# Mutating a nanobody against PqqD

The starting design is a nanobody that rests against bacterial coenzyme PQQ synthesis protein D (PqqD), mainly through CDR2 and CDR3.

Target: MKNKTKTRKLSANYMDIVFIKNADIQWRVKENGIVEVDMVNKGFFNSIAQKFFHRPRVSHIALDKYGTTLWLALDGTATVNDVLEKMKEAFPEEQDKMLNRVVQFLTTLESWKFISR

Starting nanobody: QVQLVESGGGLVQAGGSLKVSCAASGRTISTYTMAWFRQAPGKEREFVSGIVPDGLTYYADSVKGRFTISRDNTKNTVSLQMDSLKPEDTAVYYCAARPGNIIGFFYPEDFHYWGQGTQVTVSS

Modelled complex:
Amino acid sequence: MKNKTKTRKLSANYMDIVFIKNADIQWRVKENGIVEVDMVNKGFFNSIAQKFFHRPRVSHIALDKYGTTLWLALDGTATVNDVLEKMKEAFPEEQDKMLNRVVQFLTTLESWKFISR
Amino acid sequence: QVQLVESGGGLVQAGGSLKVSCAASGRTISTYTMAWFRQAPGKEREFVSGIVPDGLTYYADSVKGRFTISRDNTKNTVSLQMDSLKPEDTAVYYCAARPGNIIGFFYPEDFHYWGQGTQVTVSS
């Protein structure tokens, strides 16, 4: 049986990556402190709505408190390690799993094109 | 007020495929964030995959590229297609729901409604 306790294999330089928010992504901090991100669905390219209205559909997606804190930590100079340390400071009760959670969320944001390296 | 029932679990050989499904009742899940979690014997419940109302999907690294989550709002169901199954995928798979179009860390505590689970066993 393979040992699942080795659950995440990072490149030697992953912790030094600086992720940049995609400049095309509109976002705001709401009154309750939560970040809301706009996603433009380009899949409307051939839809009936695209043909008659000439507007892309925009989705409004809230980030939870962890996502909000992580998103705001991406200031254009923060490394993955800097983001991790900020998250540990903000959520001290979650520290034992924080690395895996931060990496998983960054990977997801990258896959959605919300951020890039 | 949302009841979730998983189905489709079973025994499958390593390298095989299996699809589990989650039927929801009580309310439509079209505005809910849906997720699959799993729990192997002696381990904590862990996130597997999620899908938000707007169709964005999210996967744990251990299953990315092998599992596909989908939603059918007309049938009020969420499904997880599991390909290239490994013995370490053996677990009880749970469907979970929370209201809203929200992404984040997807901790089990953040989900309001849970199914009873369906057993998936992958033999070598």

Numbering runs sequentially along each chain and follows no antibody scheme. In CDR3, N101 and I103 pair their backbones with target A62 and D64, along the edge of a strand. Binder F105 sits among the target's helices, where its neighbors include the target's own F105. In CDR2, L56 lies against target M39 and W112, and Y58 against target Q104 and T108. Framework residues E44 and D61 form salt bridges with target K97 and R8, respectively.

All structures here are predictions, and each mutation's effect on binding is computed from them rather than measured. Every round is compared with the parent, the best design so far.

## Round 1: F105H

Binder F105 fills a pocket lined by target Y66, L70, M87, M98, R101, V102 and F105, while its backbone hydrogen-bonds to target D64. Histidine brings a large predicted loss and is dropped. The variant cannot be placed reliably on the target, probably because a smaller, polar ring suits this mostly hydrophobic pocket poorly.

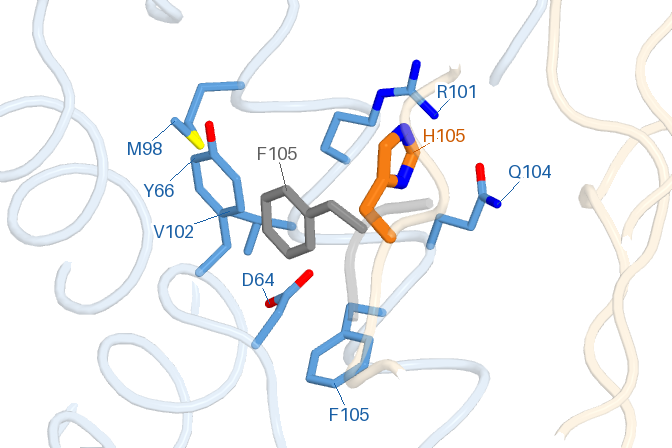
F105H overlaid on the parent's pose, with the old side chain gray, the new one orange, and target residues including Y66, V102 and F105 blue. The close-ups each come from a single predicted structure, whose polar contacts are dashed; the text counts only contacts that most of the models share.

## Round 2: G104Y and D110G

Binder G104 only grazes target D64 and F105, and binder D110 sits near the like charge of target D64. The double mutant is a far poorer predicted binder, so the parent stays. Y104 presses against target D64, G110 makes no lasting contact, and binder F105 loses its backbone bond to D64. Removing a repulsion ought to help, so crowding by tyrosine is the likelier cause, though the mutations are not separated.

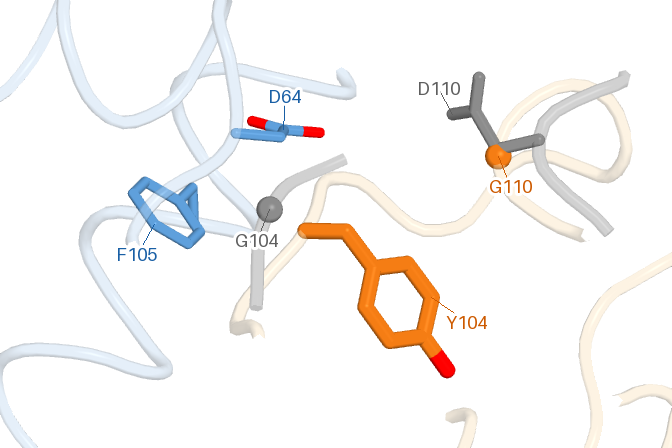
G104Y and D110G with target D64 and F105.

## Round 3: F105P

Proline replaces binder F105, which occupies the helical pocket and bonds to target D64. The mutation is predicted to be strongly deleterious and is discarded. No dependable pose emerges. Proline lacks both the reach of phenylalanine and a backbone NH, and either deficit could matter.

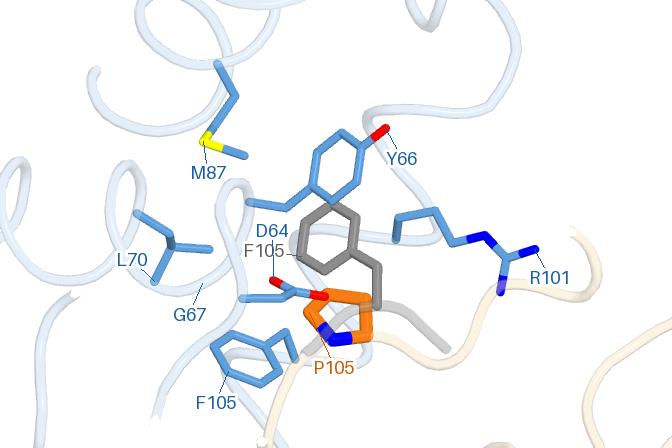
F105P overlaid on the parent's pose, near target D64, Y66, L70 and M87.

## Round 4: I102L and F105W

Binder I102 rests on target A62 and D64, close to the pocket holding binder F105. This pair underperforms badly in silico and is not kept. With no convincing complex to inspect, one can only infer that tryptophan is too large for the pocket; leucine may also contribute.

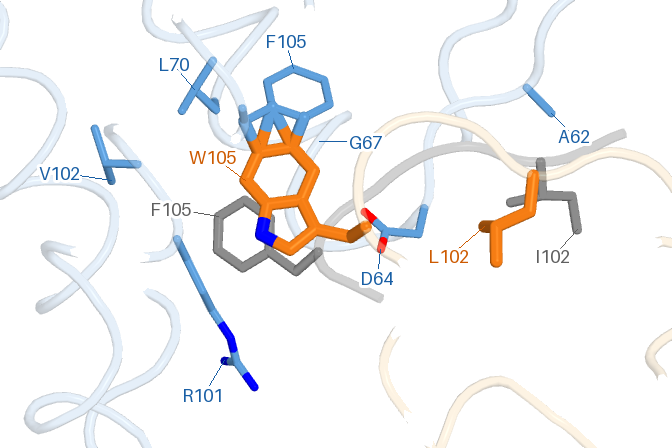
I102L and F105W with target A62, D64, L70 and V102.

## Round 5: F105N and Y107W

Binder F105 and Y107 both touch target Y66 and R101. Mutating them together gives a large predicted loss, leaving the parent unchanged. The binding mode becomes uncertain. Small, polar asparagine is presumably a poor filler for the pocket, but its effect cannot be separated from that of tryptophan.

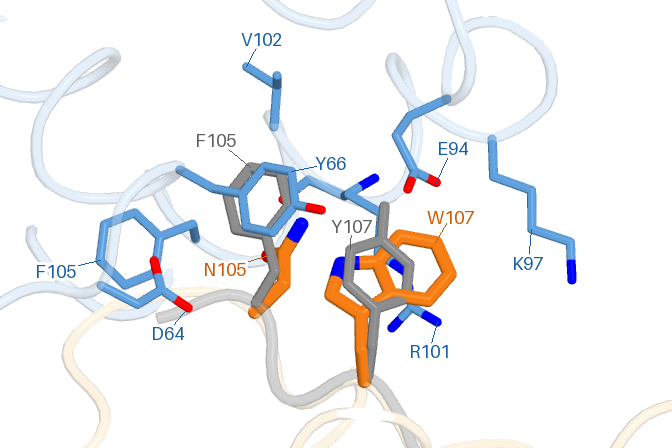
F105N and Y107W overlaid on the parent's pose, near target Y66, E94 and R101.

## Round 6: T57I

Binder T57 hydrogen-bonds through its backbone to target W112. Isoleucine is predicted to be neutral and is not adopted. The bond persists, and binder Y107 gains contact with target E94. A contact made by the backbone plausibly depends little on the side chain.

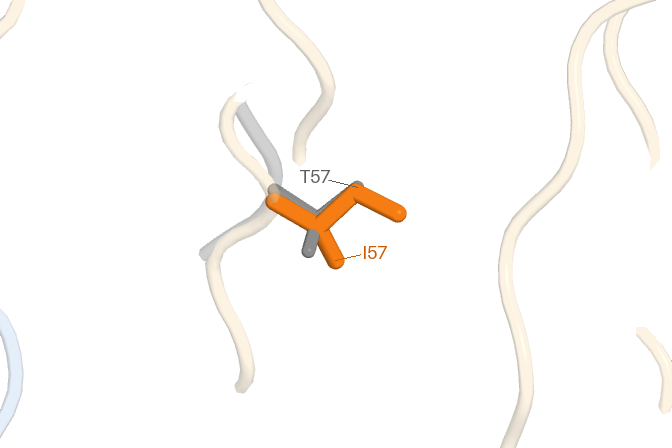
T57I, with no target residue near enough to be drawn.

## Round 7: T57V and N101H

Binder T57 bonds to target W112. Binder N101 hydrogen-bonds to the backbone of target H60, touches I61 and pairs with A62. The variant is a poorer predicted binder and is set aside. V57 only brushes target W112, while H101 keeps the I61 and A62 contacts without the H60 bond. Binder Y107 gains a hydrogen bond to target E94. Histidine may be awkwardly large beside the strand, although either mutation could be responsible.

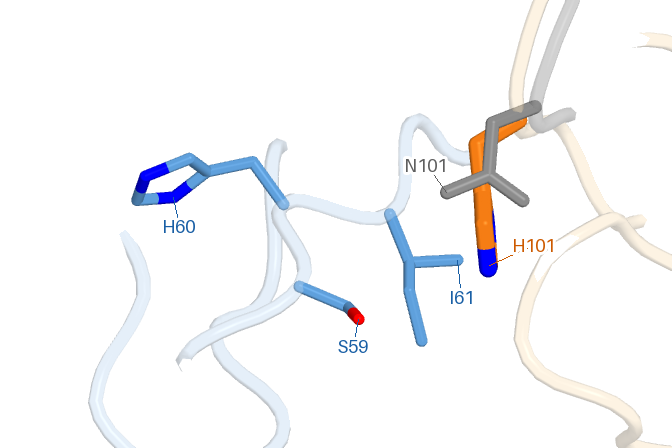
N101H beside target S59, H60 and I61.

## Round 8: N101L

Leucine replaces binder N101 alongside target H60, I61 and A62. The predicted loss is large, and asparagine stays. The variant finds no reliable position on the target. Since the two side chains are similar in size, polarity or shape may matter here.

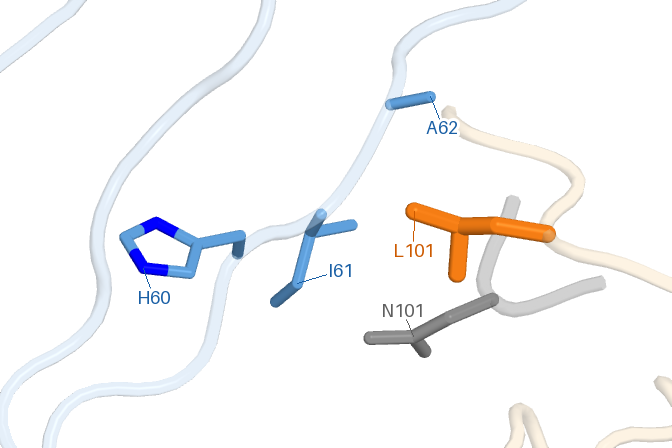
N101L overlaid on the parent's pose, beside target H60, I61 and A62.

## Round 9: V52I and D54S

Binder V52 has no consistent target contact, while binder D54 touches and hydrogen-bonds to target S59. The pair yields a predicted gain and becomes the parent. Both I52 and S54 now lie against target I61, and the S59 bond is gone. Covering this hydrophobic strand residue appears to be worth more than the polar contact, though neither mutation can take sole credit.

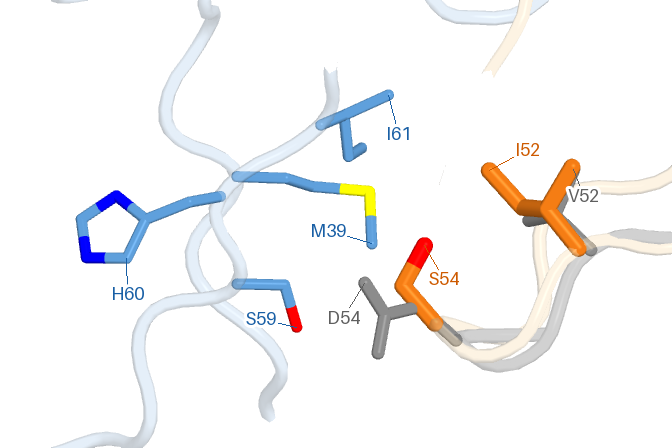
V52I and D54S with target M39, S59, H60 and I61.

## Round 10: N101G

In the new parent, binder N101 still meets target H60, I61 and A62. Glycine underperforms severely in silico and is rejected. No trustworthy pose results, perhaps because glycine loosens a segment that has to line up with the target strand.

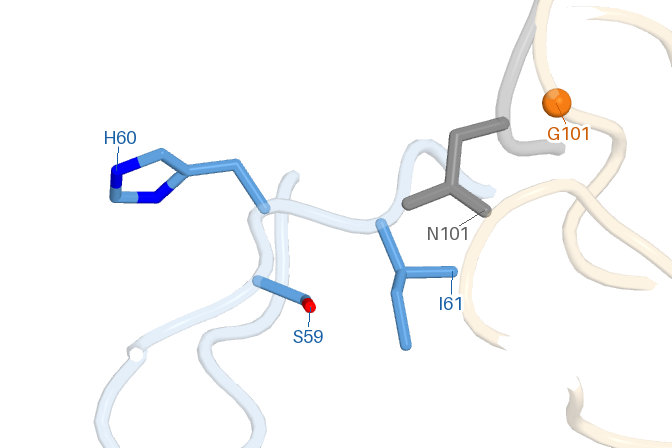
N101G overlaid on the parent's pose, beside target S59, H60 and I61.

## Round 11: Y58H and I102V

Binder Y58 now rests on target F105, T108 and W112, and binder I102 on target A62 and D64. Together the mutations are predicted to be beneficial, and both are carried forward. H58 contacts target Q104, F105 and T108 and hydrogen-bonds to T108, while V102 keeps the contacts of isoleucine. Binder D61 trades its salt bridge with target R8 for a backbone bond to target Q104, which binder Y59 releases. A compact polar ring may suit this partly polar helix face, but its contribution is not isolated.

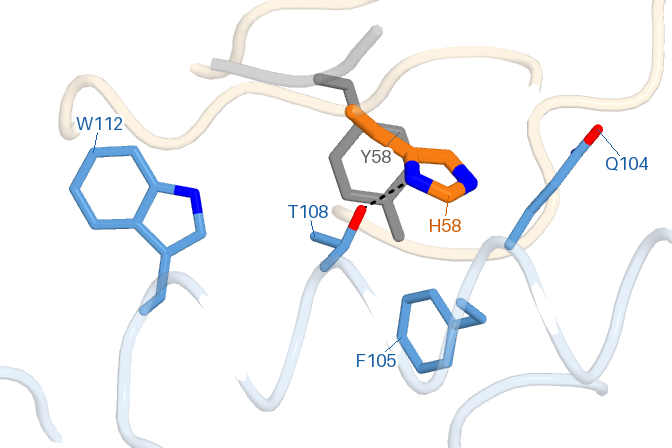
Y58H with target Q104, F105, T108 and W112.

## Round 12: I103L

Binder I103 touches target I61 and F105 and pairs its backbone with target A62 and D64. The leucine variant outperforms the parent in silico and replaces it. L103 preserves the pairing and lies against target L63 and F105. Binder F105 gains a backbone bond to target R101, while binder L56 loses contact with target M39 and I61. Moving the side-chain branch away from the backbone may let the loop settle more comfortably.

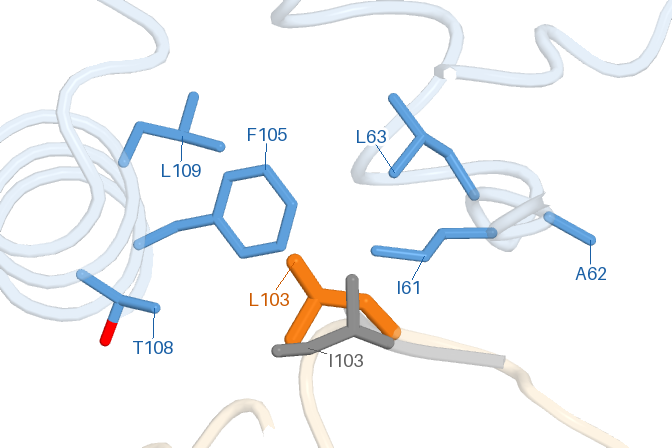
I103L among target I61, A62, L63 and F105.

## Round 13: N101S

Binder N101 retains its bond to target H60, its contact with I61 and its pairing with A62. Serine makes no appreciable predicted difference, so the parent stays. Of those interactions, S101 keeps only the backbone pairing, which suggests that the others are dispensable. Taken with histidine, leucine and glycine, this points to a preference for a small polar side chain.

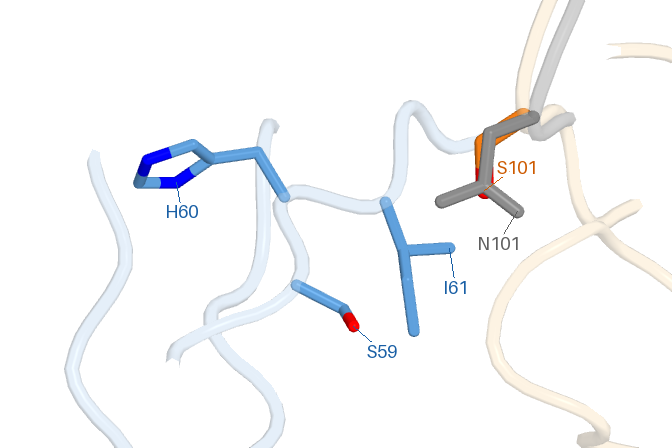
N101S beside target S59, H60 and I61.

## Round 14: L56F and F105Y

Binder L56 lies on target W112 and F114, and binder F105 fills the pocket while bonding to target D64 and R101. The result is a much poorer predicted binder, which is dropped. F56 reaches target M39, I61 and W112, but Y105 loses the pocket and merely skims target D64. The salt bridge from binder E44 to target K97 also disappears. The pocket may be unable to accommodate a hydroxyl, although L56F could share the blame.

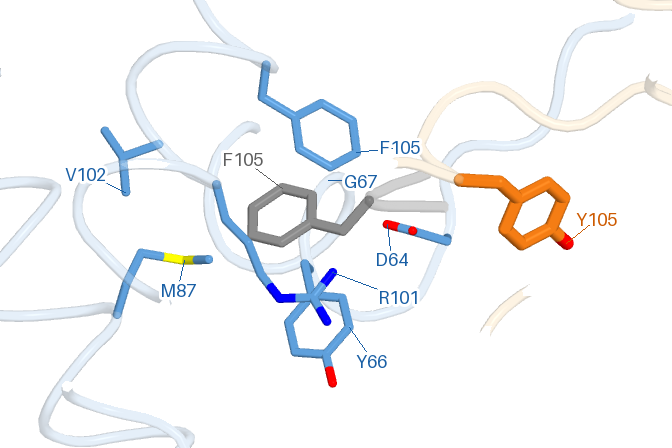
F105Y with target D64, Y66, M87 and V102.

## Round 15: T57M and G104L

Binder T57 bonds to target W112, and binder G104 lightly touches target D64 and F105. A large predicted loss follows, and neither mutation is kept. M57 retains the backbone bond and L104 leans on target D64, while binder H58 loses contact with target Q104 and F105. Bulk at binder position 104 probably disturbs the neighboring interface, though methionine is not tested alone.

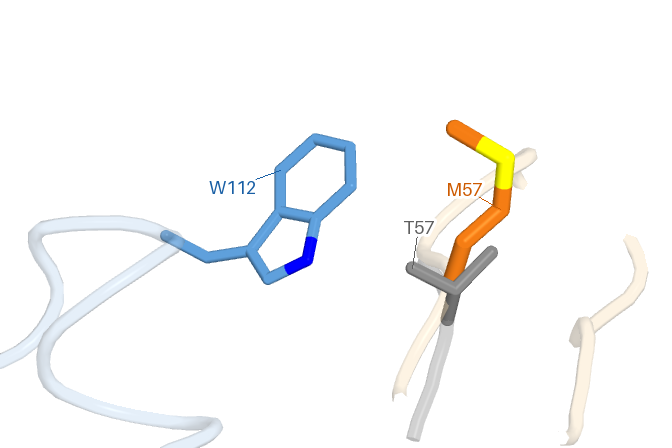
T57M beside target W112.

## Round 16: F105D

Aspartate replaces binder F105 among target Y66, L70, M87, R101, V102 and F105. It is predicted to be highly deleterious, and the parent stands. No credible pose is found, consistent with the cost of burying a charge among hydrophobic residues and near the acidic target D64.

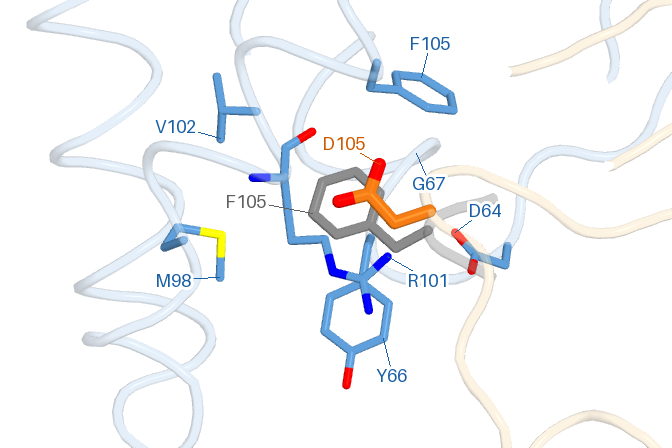
F105D overlaid on the parent's pose, near target D64, Y66, R101 and V102.

## Round 17: T57I and G104Y

Binder T57 holds its backbone bond to target W112, and binder G104 sits just within reach of target D64 and F105. The pair underperforms by a wide margin in silico and is discarded. I57 keeps the bond, but Y104 pushes against target D64, Y66 and F105, and the nanobody shifts. Binder E44 parts from target K97, and binder I52 from target I61. Because T57I alone is neutral in an earlier parent, the bulk of tyrosine is the likely cause.

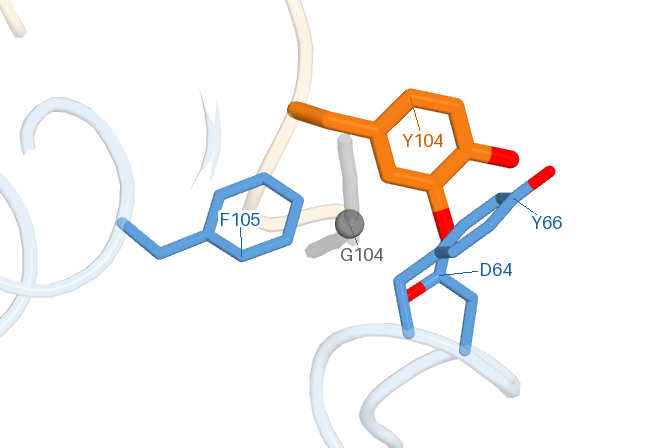
G104Y with target D64, Y66 and F105.

## Round 18: F105A

Alanine removes the ring with which binder F105 fills the helical pocket. The predicted loss is large, and the parent is retained. A105 makes only glancing contact with target D64. Binder F106 now touches target Q104 and F105, but this apparently cannot replace the buried ring.

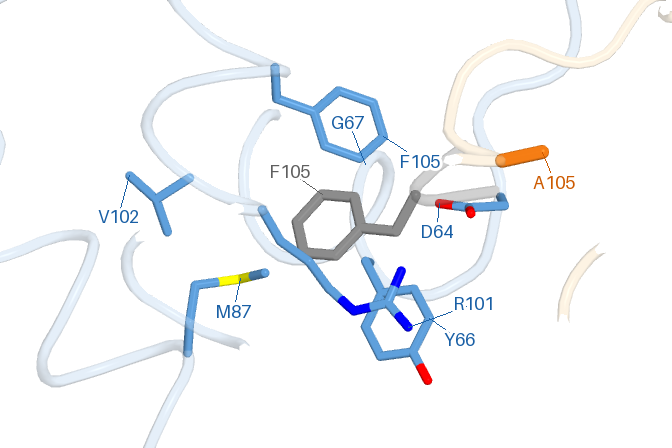
F105A with target D64, Y66, M87 and F105.

## The final design

The best design is the parent established in round 12, carrying V52I, D54S, Y58H, I102V and I103L. It is a far better predicted binder than the start, and its interface is modelled with confidence.

Final nanobody: QVQLVESGGGLVQAGGSLKVSCAASGRTISTYTMAWFRQAPGKEREFVSGIIPSGLTHYADSVKGRFTISRDNTKNTVSLQMDSLKPEDTAVYYCAARPGNVLGFFYPEDFHYWGQGTQVTVSS

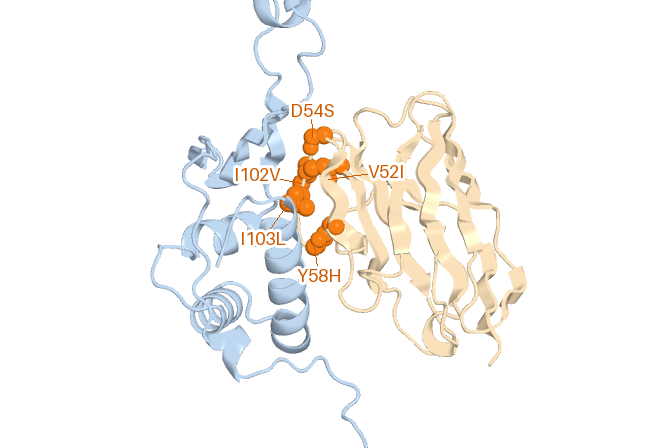
The final complex, with the target pale blue, the binder pale orange, and side chains that differ from the start as orange spheres.

## What PqqD wants from a binder

The predictions favor phenylalanine at binder position 105, seated in the pocket between the target's helices. Every variant that replaces it, whether with a smaller, larger, polar or charged residue, fares far worse.

They also favor a CDR3 backbone paired with target A62 and D64. Along that stretch of the binder, position 101 suits asparagine or serine, while leucine, glycine and possibly histidine are best avoided. Position 102 accepts valine or isoleucine, and 103 prefers leucine to isoleucine. Position 104 is best left as glycine, since bulky replacements, though always tried with another mutation, accompany large predicted losses.

In CDR2, the favored combination places I52 and S54 near target I61, L56 on target W112 and F114, and H58 within hydrogen-bonding reach of target T108. The evidence for these choices comes from paired mutations. Binder position 57 acts through its backbone and tolerates isoleucine. At the edges, the final model has salt bridges from binder E44 and D61 to target K97 and R8, although neither is tested directly. Overall, the predictions favor modest adjustments of shape and polarity around an intact phenylalanine anchor and an uncrowded backbone pairing.